# Nanobody variants against a MIP18 family-like protein

The target was a MIP18 family-like domain-containing protein, and the sequence used may represent one domain of it. The site spanned several of its β-strands and the helices and loops beside them. The binder was a nanobody (VHH) of 126 residues.

Target sequence: MNNNDTVLDALSEVVDPEMGISVTELGLIYGVERKQGHVEVTMTLTSPGCPVAPEIMAAVHRAALSVEDVESVHVNLTFSPVWNPRIHATEDAQMELGVF

Starting nanobody: EVQLVESGGGVVQPGGSLRLSCAASGFTINTNSFYWYRQAAGIERELIASITLRGKTYYVKSVKGRFTISRDNSENTMYLQMNSLRAEDTGLYYCAKVQPVESDEDYSGSQLPFYWGQGTLVTVSS

In silico complex, binder last:
Amino acid sequence: MNNNDTVLDALSEVVDPEMGISVTELGLIYGVERKQGHVEVTMTLTSPGCPVAPEIMAAVHRAALSVEDVESVHVNLTFSPVWNPRIHATEDAQMELGVF
Amino acid sequence: EVQLVESGGGVVQPGGSLRLSCAASGFTINTNSFYWYRQAAGIERELIASITLRGKTYYVKSVKGRFTISRDNSENTMYLQMNSLRAEDTGLYYCAKVQPVESDEDYSGSQLPFYWGQGTLVTVSS
């Protein structure tokens, strides 16, 4: 049984503190895989120099770990592909960011 | 092991339709972002469509309104429905998923650190 949807719901509550927008709405989560008690999250940031990167990554790790039956979490940070709000962000997030 | 296998390419007349498939293994398609690229002869692969793990779709202007990306979670398979095909749509079509790698390099086209399928050829000719 794959419970990745439950982990994704938990991640939806993590907010980028600079943008004020959920990391899932921003499209920063590229993938989630769950193997029994292990969760691997592949994610990016709005820029490589994001000053709040450790805070966001820690919040992602914490949110995934809070899910029932999750025993360990690994957060993979990647900038390939580079985050592009026109591609990755939801339309609501694009409107909030001023991307038309 | 992550694997992607494209199928459904072929020869079609202008105005015709094709549905491409991308069978995935080694990951769950509904919790991953997923990409379709195409490559015409002599140019780099170009992004044409994507779907995020939340189901948000993106299309480049040249295919928007004609192509539809979708997924079937029960078959762990992604699709690209291509309608109103044109000669300029001819090319090799690839599905792709992000491969986590060290990120201090610039990547583009076929150099992107993705897991790639082998490609399926679409030929639109009159």
């Amino acid at each position: 049984m794959n419970n990745n949807d439950t982990v994704l719901d938990a991640l939806s509550e993590v907010v980028d503190p600079e943008m004020g927008i959920s990391v899932t709405e921003l499209g920063l989560i590229y993938g989630v895989e769950r193997k029994q008690g292990h969760v691997e999250v592949t994610m990016t940031l709005t820029s490589p120099g994001c000053p709040v990167a450790p805070e966001i990554m820690a919040a992602v790790h914490r949110a995934a770990l809070s899910v029932e039956d999750v025993e360990s979490v690994h957060v993979n940070l990647t900038f390939s592909p580079v985050w592009n709000p026109r591609i990755h962000a939801t339309e609501d997030a694009q409107m909030e960011l001023g991307v038309f | 092991e992550v694997q992607l296998v494209e199928s459904g390419g072929g020869v079609v007349q202008p105005g015709g339709s094709l549905r491409l498939s991308c069978a995935a293994s080694g990951f769950t398609i509904n919790t991953n972002s997923f990409y379709w690229y195409r490559q015409a002869a002599g140019i780099e692969r170009e992004l044409i469509a994507s779907i995020t793990l939340r189901g948000k779709t993106y299309y480049v202007k040249s295919v928007k309104g004609r192509f539809t990306i979708s997924r079937d979670n029960s078959e762990n398979t992604m699709y690209l429905q291509m309608n109103s095909l044109r000669a300029e749509d001819t090319g090799l079509y690839y599905c792709a998923k992000v491969q986590p790698v060290e990120s201090d390099e610039d990547y583009s086209g076929s150099q992107l650190p993705f897991y790639w399928g082998q490609g399926t050829l679409v030929t639109v000719s009159s």

Every structure and outcome here reflects how a prediction model saw the interface, and none was measured in a laboratory. Numbering is sequential along each chain and follows no antibody scheme. All mutations were in the nanobody, and each variant was built on and compared with the best design so far, called the reference.

## CDR1, CDR2 and the target's N-terminal region

T31I, in CDR1, was predicted to bind far worse than the starting design, which remained the reference. The binder's Thr31 had rested against target Asn4 and hydrogen-bonded to it and to the backbone of Val32, with which its own backbone also paired. Isoleucine keeps threonine's branched shape but has no hydroxyl, so the loss of side-chain hydrogen bonds is a plausible cause. The variant could not be placed reliably on the target, leaving its contacts unknown.

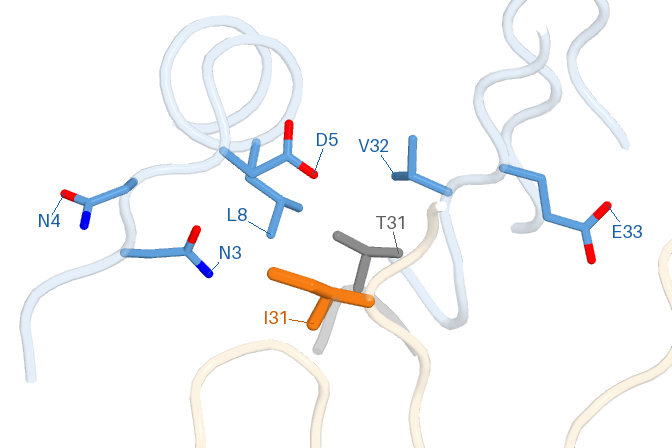
T31I near target Asn4, Asp5 and Val32, with the old side chain in gray, the new one in orange and target residues in blue. In every panel, a dashed line is a polar contact in that particular model; only those that persist from model to model count as bonds in the text.

L53I, in CDR2, gave a predicted gain and became the reference. Leucine had lain against target Leu8, Ile29, Tyr30 and Gly31, whereas isoleucine kept only Leu8 and Ile29. Next door, the binder's Arg54 gained a hydrogen bond to target Thr24 and contact with Thr90. Branching closer to the backbone may have suited this aliphatic patch while seating the neighbouring residue better.

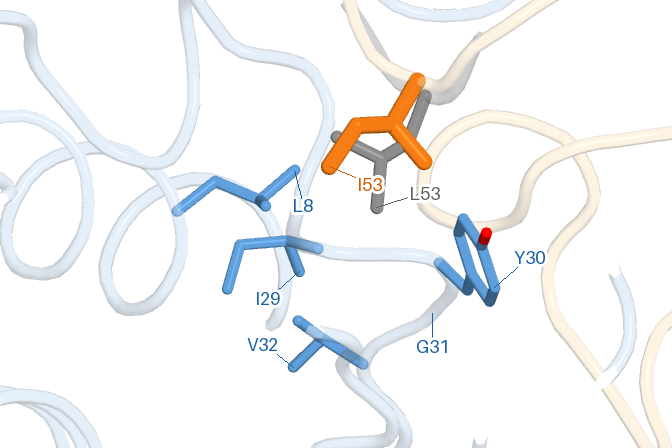
L53I beside target Leu8, Ile29, Tyr30 and Gly31.

Y35Q+I53Y, spanning CDR1 and CDR2, brought a large predicted loss and was dropped. In the reference, the binder's Tyr35 hydrogen-bonded to target His88, and Ile53 sat on target Leu8 and Ile29. No dependable binding arrangement emerged for the variant. Glutamine may have fallen short of the histidine, or tyrosine may have crowded the aliphatic patch, but neither mutation was tested alone.

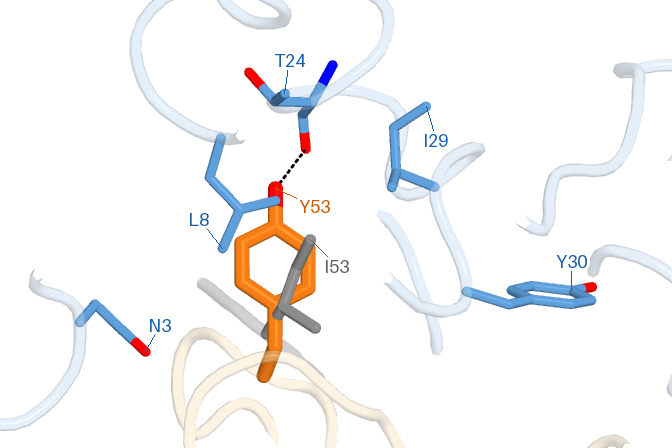
I53Y among target Leu8, Thr24, Ile29 and Tyr30.

## The strand face and its borders

E102Y, in CDR3, was predicted to bind worse and was not kept. The binder's Glu102 had made no consistent contact with the target, and tyrosine only grazed target Glu40, His74 and Asn76. The ring apparently found little surface to bury itself against, although these contacts do not explain the loss.

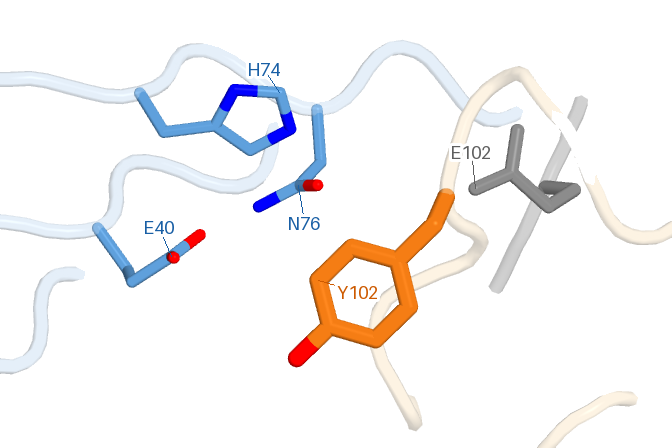
E102Y near target Glu40, His74 and Asn76.

T31H, back in CDR1, was predicted to be damaging, so threonine stayed. Histidine preserved the backbone pairing with target Val32, touched Asn4, Asp5 and Leu8, and hydrogen-bonded to Asp5. It gave up threonine's side-chain bonds to Asn4 and the Val32 backbone. Elsewhere, the binder's Lys56 gained contacts with target Ile87 and Ala89, while its Pro100 left target Asn76. Together with T31I, this suggests that a small side chain bearing a hydroxyl mattered more here than added surface.

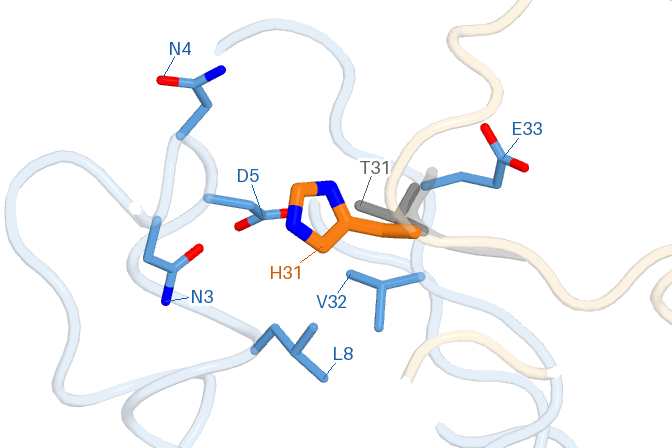
T31H beside target Asn4, Asp5, Leu8 and Val32.

For T52F, in CDR2, the result was a predicted loss, and the reference stood. The binder's Thr52 had leaned on target His88, and phenylalanine reached Ile87 as well. The nanobody shifted, however, breaking the hydrogen bond from its Tyr35 to His88 and moving its Arg54 from target Thr24 to a salt bridge with Asp9. The ring probably needed more room than the position offered, displacing its neighbours.

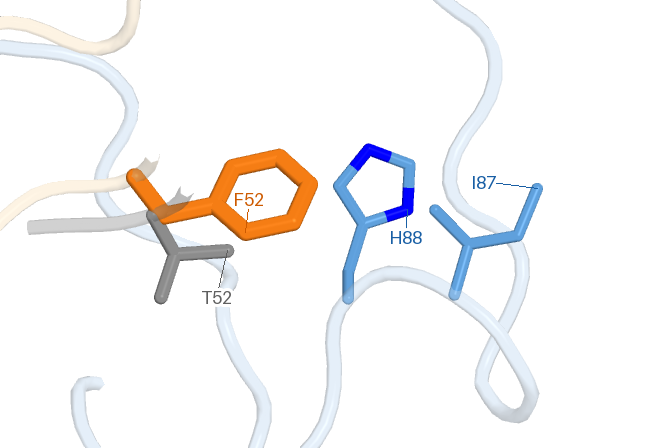
T52F next to target Ile87 and His88.

S33I+L112E, in CDR1 and CDR3, was predicted to be tolerated, with no clear change, and was not carried forward. Like serine, the binder's Ile33 lay against target Tyr30 and paired with its backbone. Binder Leu112 had only brushed target Ser80 and Pro81, and glutamate brushed Ser80 alone. Binder Arg54 lost its packing against target Thr24. The largely unchanged contacts fit a neutral result, though opposing effects of the two mutations could have cancelled.

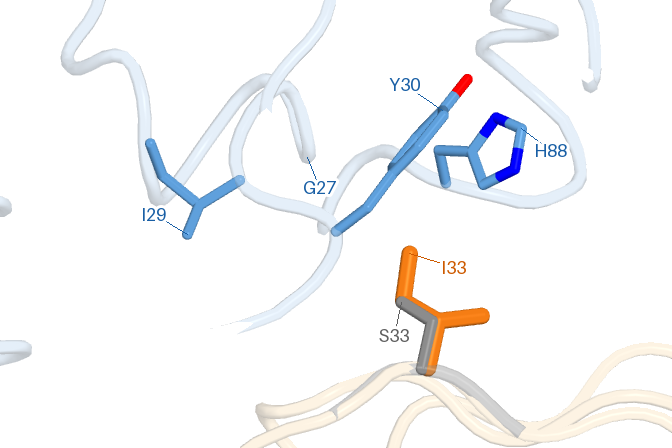
S33I near target Ile29, Tyr30 and His88.

With F114W, in CDR3, the nanobody was predicted to bind worse, and phenylalanine was retained. The binder's Phe114 had covered target Pro81, a common pairing of an aromatic ring with proline. Tryptophan kept that contact and added packing and a hydrogen bond at Ser80. Meanwhile, the binder's Tyr35 lost its bond to target His88, and its Val98 and Pro100 came away from target Tyr30 and Asn76. Accommodating the larger ring seems to have cost more across the interface than it returned locally.

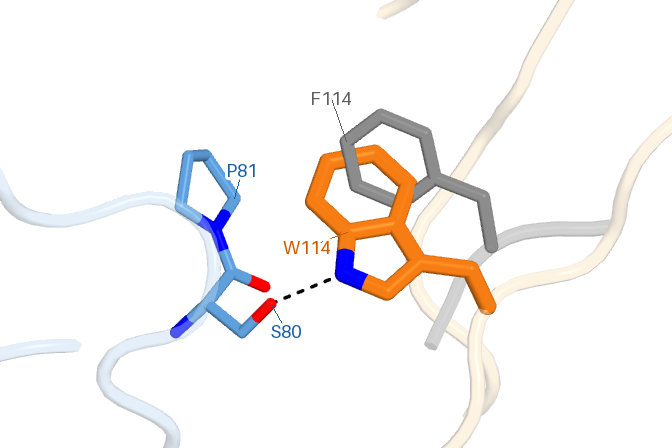
F114W against target Ser80 and Pro81.

S33V, in CDR1, produced a large predicted gain and became the reference, with Ile53 retained. Valine made the same kinds of contact as serine, resting on target Tyr30 and pairing with its backbone, but the pose changed. The binder's Lys97 gained a salt bridge to target Glu33, its Val101 backbone bonded to His74, and its Lys56 reached Ala89. Some packing against target Thr24, Tyr30 and Asn76 was lost elsewhere.

Valine favors an extended backbone and offers a compact nonpolar surface to an aromatic ring, either of which could have helped. Isoleucine shares those traits and had brought no gain, perhaps because it was slightly too large or because L112E masked its effect.

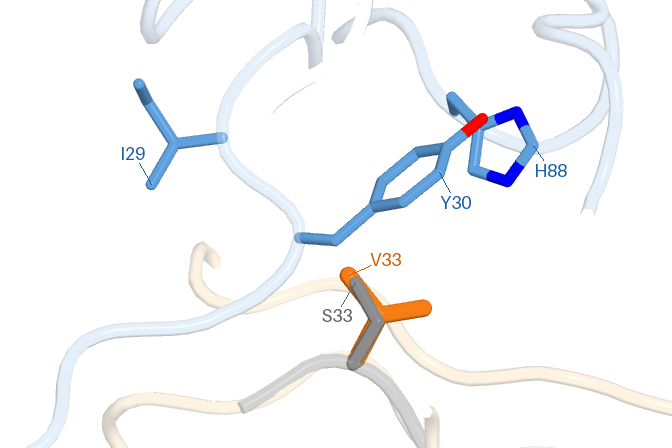
S33V beside target Ile29, Tyr30 and His88.

## CDR3 along the target strand from His74 to Thr78

Y107W was predicted to be severely damaging and was set aside. In the new reference, the binder's Tyr107 nestled among target Met57, Ala58, His61 and Val75. Tryptophan lay against Ser80 instead, and other CDR3 contacts disappeared, including the Val101 backbone bond to target His74 and a salt bridge from Glu102 to target Lys35. The bulkier ring probably did not fit tyrosine's niche, leading the loop to rearrange.

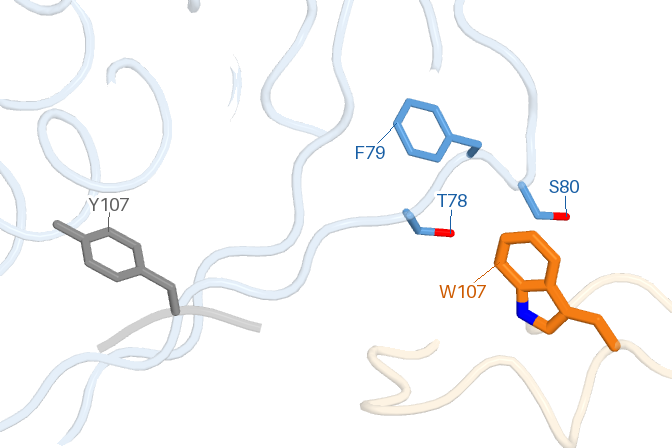
Y107W near target Thr78, Phe79 and Ser80, with the old binder overlaid on the new pose.

S108F was predicted to bind far worse, leaving the reference unchanged. The binder's Ser108 had touched and hydrogen-bonded to target His74 while its backbone paired with Val75 and Leu77. Phenylalanine held no lasting contact, and the salt bridge from binder Lys97 to target Glu33 also went. Backbone pairing requires close approach, which a small polar side chain presumably allowed and a phenyl ring obstructed.

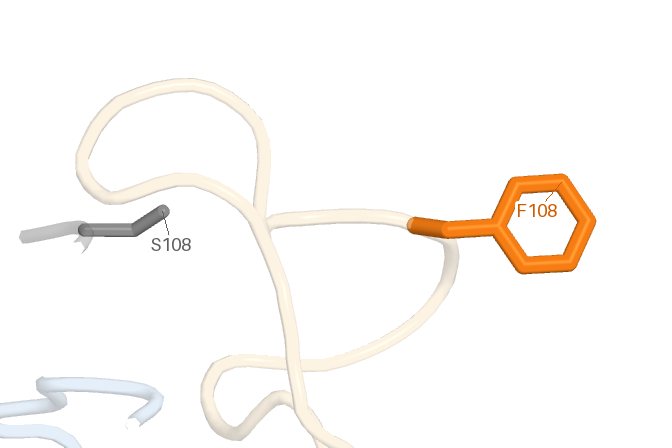
S108F with the old binder laid over the new pose and no target residue near enough to draw.

A large predicted loss followed D106E+Y107W, and neither mutation was kept. The binder's Asp106 had contacted and hydrogen-bonded to target His61 and paired with the Val75 backbone, beside the niche occupied by Tyr107. Neither replacement stayed in contact with the target. Since Y107W alone had already caused a large predicted loss, this variant says little about glutamate at position 106.

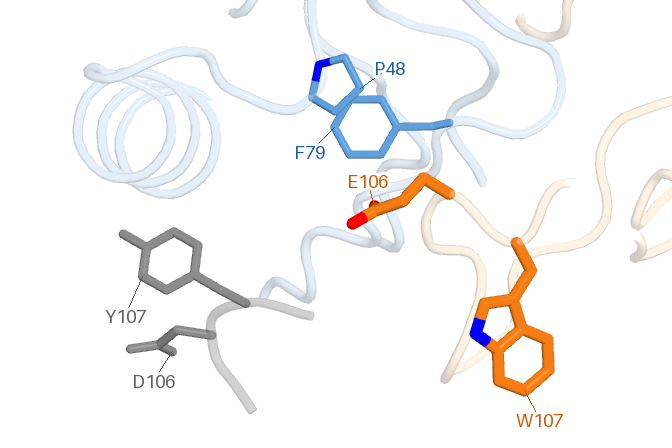
D106E+Y107W with target Pro48 and Phe79, the old binder superimposed on the new pose.

L112N led to a steep predicted loss and was rejected. In this reference, the binder's Leu112 lay across target Asn76 and Thr78, with its backbone hydrogen-bonded to Thr78. Asparagine made no persistent contact, and CDR3's links to target His74 through Val101 and to Lys35 through Glu102 were lost. Leucine's nonpolar surface may have held this loop arrangement in place. L112E had been tolerated alongside S33I, but in an earlier pose where leucine hardly met the target.

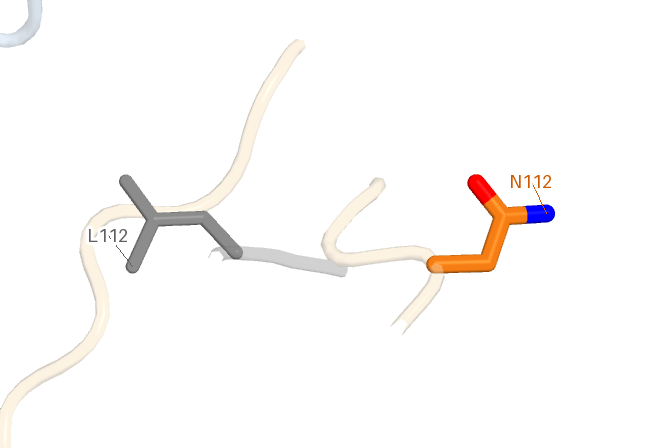
L112N with the old binder overlaid on the new pose, where no target residue is close enough to show.

P100N was predicted to bind much worse, so proline remained. The binder's Pro100 had only skimmed target Glu33 and Thr42, and asparagine gained a backbone hydrogen bond to Asn76. However, the binder's Lys97 lost its salt bridge to target Glu33, and its Lys56 and Glu102 lost packing against Thr90 and Glu40. Proline's value may have lain in restricting the loop's shape, which its sparse contacts would not reveal.

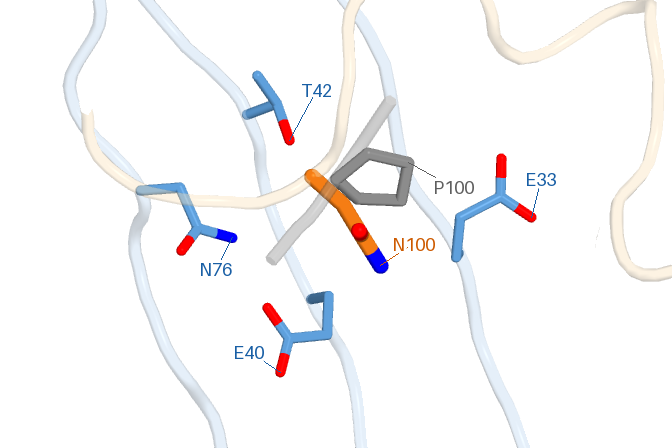
P100N among target Glu33, Glu40, Thr42 and Asn76.

## CDR2 and CDR3 at the flanks of the site

R54L+D106P, in CDR2 and CDR3, was predicted to be advantageous, and both mutations joined the reference. The binder's Arg54 had touched target Thr90, whereas leucine lay against Met1 and Glu25. Binder Pro106 gave up aspartate's bonds to target His61 and Val75 and only lightly met Phe79, Ser80 and Val82.

The pose shifted, bringing the binder's Asn30 into a hydrogen bond with target Asn3 and its Val98 and Pro100 onto Tyr30 and Glu33. Hydrogen bonds from binder Asn32 to target Glu33 and from binder Val101 to target His74 were lost. Leucine may have supplied useful nonpolar packing, and proline may have favored another path for CDR3, but their contributions cannot be separated.

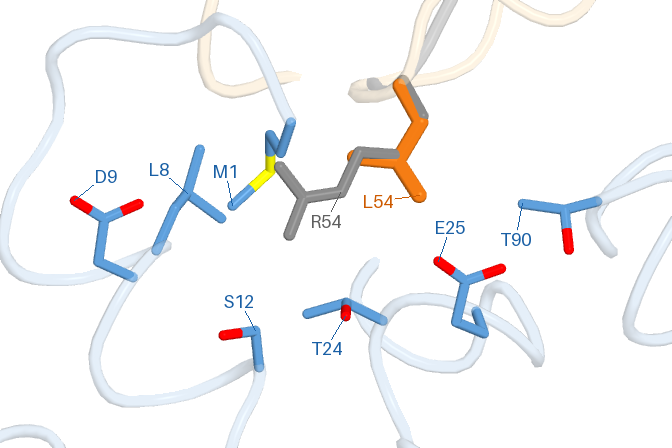
R54L near target Met1, Thr24, Glu25 and Thr90.

V101Q, in CDR3, left predicted binding about the same and was not adopted. Both valine and glutamine made only glancing contact with target Thr42, Asn76, Leu77 and Thr78, although binder Lys56 slipped off target Ala89 in the variant. A side chain so loosely engaged probably had little to gain or lose by becoming polar.

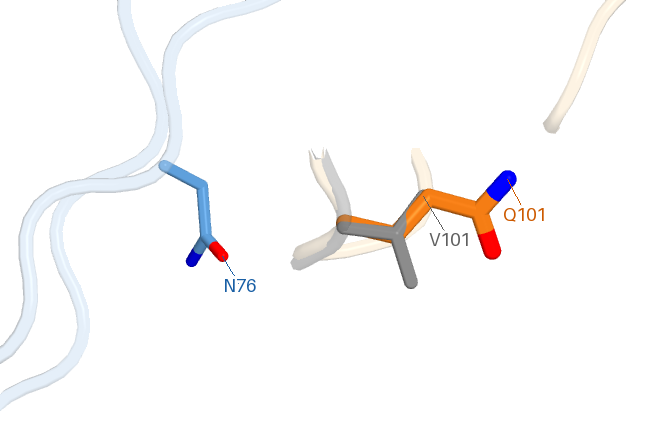
V101Q beside target Asn76.

Y58R, in CDR2, came with a predicted loss, and tyrosine was kept. The binder's Tyr58 had rested on target Ile87. Arginine maintained that contact and reached Arg86, placing like charges close together, while binder Lys56 lost its hydrogen bond to the Ile87 backbone. Repulsion from target Arg86 is a likely reason the neutral ring was preferred.

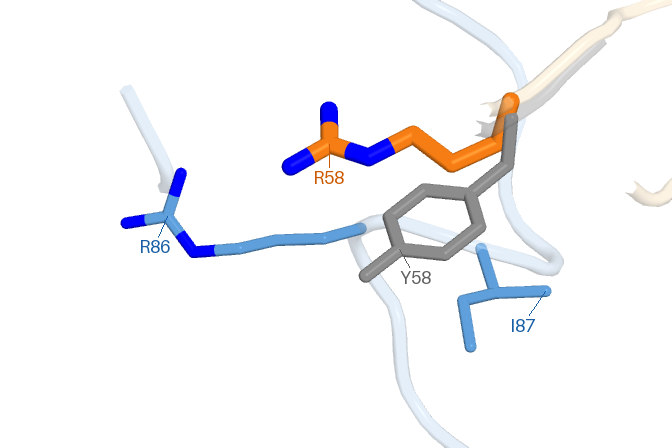
Y58R next to target Arg86 and Ile87.

L112T, in CDR3, was predicted to be neutral, and the reference was unchanged. The binder's Leu112 now lay against target Ser80 and Pro81. In a shifted pose, threonine packed against target Thr78 and hydrogen-bonded to it and to the Ser80 backbone. Binder Val101 regained target His74, but CDR1 lost contacts at target Asn3 and Asp5. The exchanges appear to have balanced. Threonine's branched, partly nonpolar side chain may substitute for leucine better than asparagine, though the two were tested on different references.

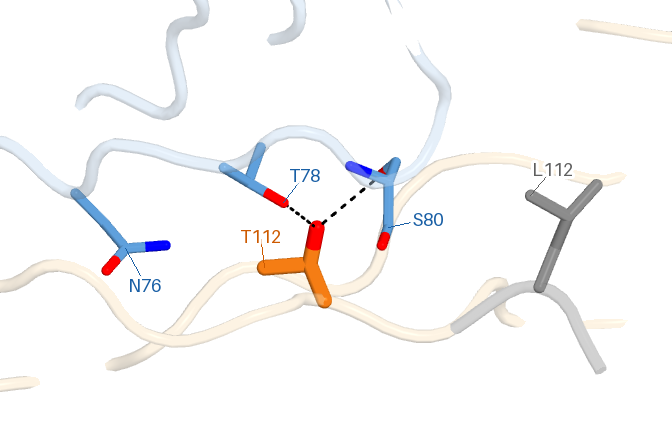
L112T near target Asn76, Thr78 and Ser80, with the old binder laid over the new pose.

## The whole interface

The best design carried S33V+L53I+R54L+D106P. It was predicted to bind far better than the starting nanobody, and its interface was modelled with confidence.

Final nanobody: EVQLVESGGGVVQPGGSLRLSCAASGFTINTNVFYWYRQAAGIERELIASITILGKTYYVKSVKGRFTISRDNSENTMYLQMNSLRAEDTGLYYCAKVQPVESDEPYSGSQLPFYWGQGTLVTVSS

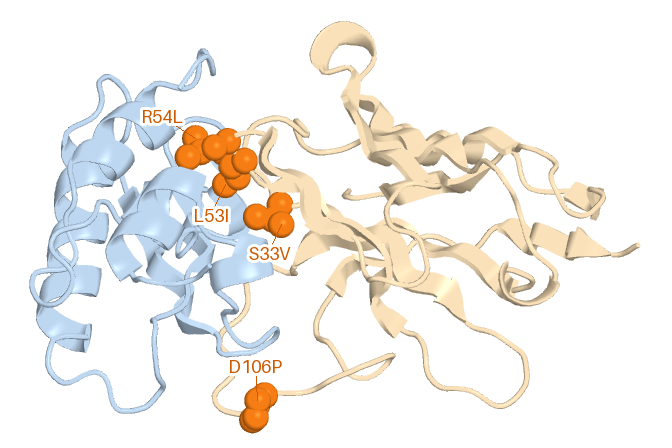
The final complex, with the target in pale blue, the binder in pale orange and side chains that differ from the start as orange spheres.

In CDR1, the predictions favored backbone pairing with target Tyr30 and Val32, supported by threonine's hydroxyl at binder position 31 and a compact valine at 33. S33V was the only single mutation to give a large predicted gain. Binder Tyr35 supplied a hydrogen bond to target His88, though its contribution was never isolated. In CDR2, they favored a small residue at 52 beside target His88, isoleucine at 53 against Leu8 and Ile29, and a neutral aromatic at 58 on Ile87. Leucine at 54 and CDR3's proline at 106 were supported only as a pair.

In CDR3, the predictions favored keeping proline at 100, tyrosine at 107, a small serine at 108, leucine or threonine at 112, and phenylalanine at 114 against target Pro81. The best design also retained the salt bridge from binder Lys97 to target Glu33, while position 101 accepted glutamine. The preferences at 100, 107 and 108 came from an earlier arrangement of the loop and may not transfer fully.

The predictions disfavored a positive charge at binder position 58, near target Arg86, and new or larger rings at binder positions 31, 52, 102, 107, 108 and 114. Several such mutations added contacts locally while disturbing others, so the predictions favored side chains that fitted without displacing their neighbours.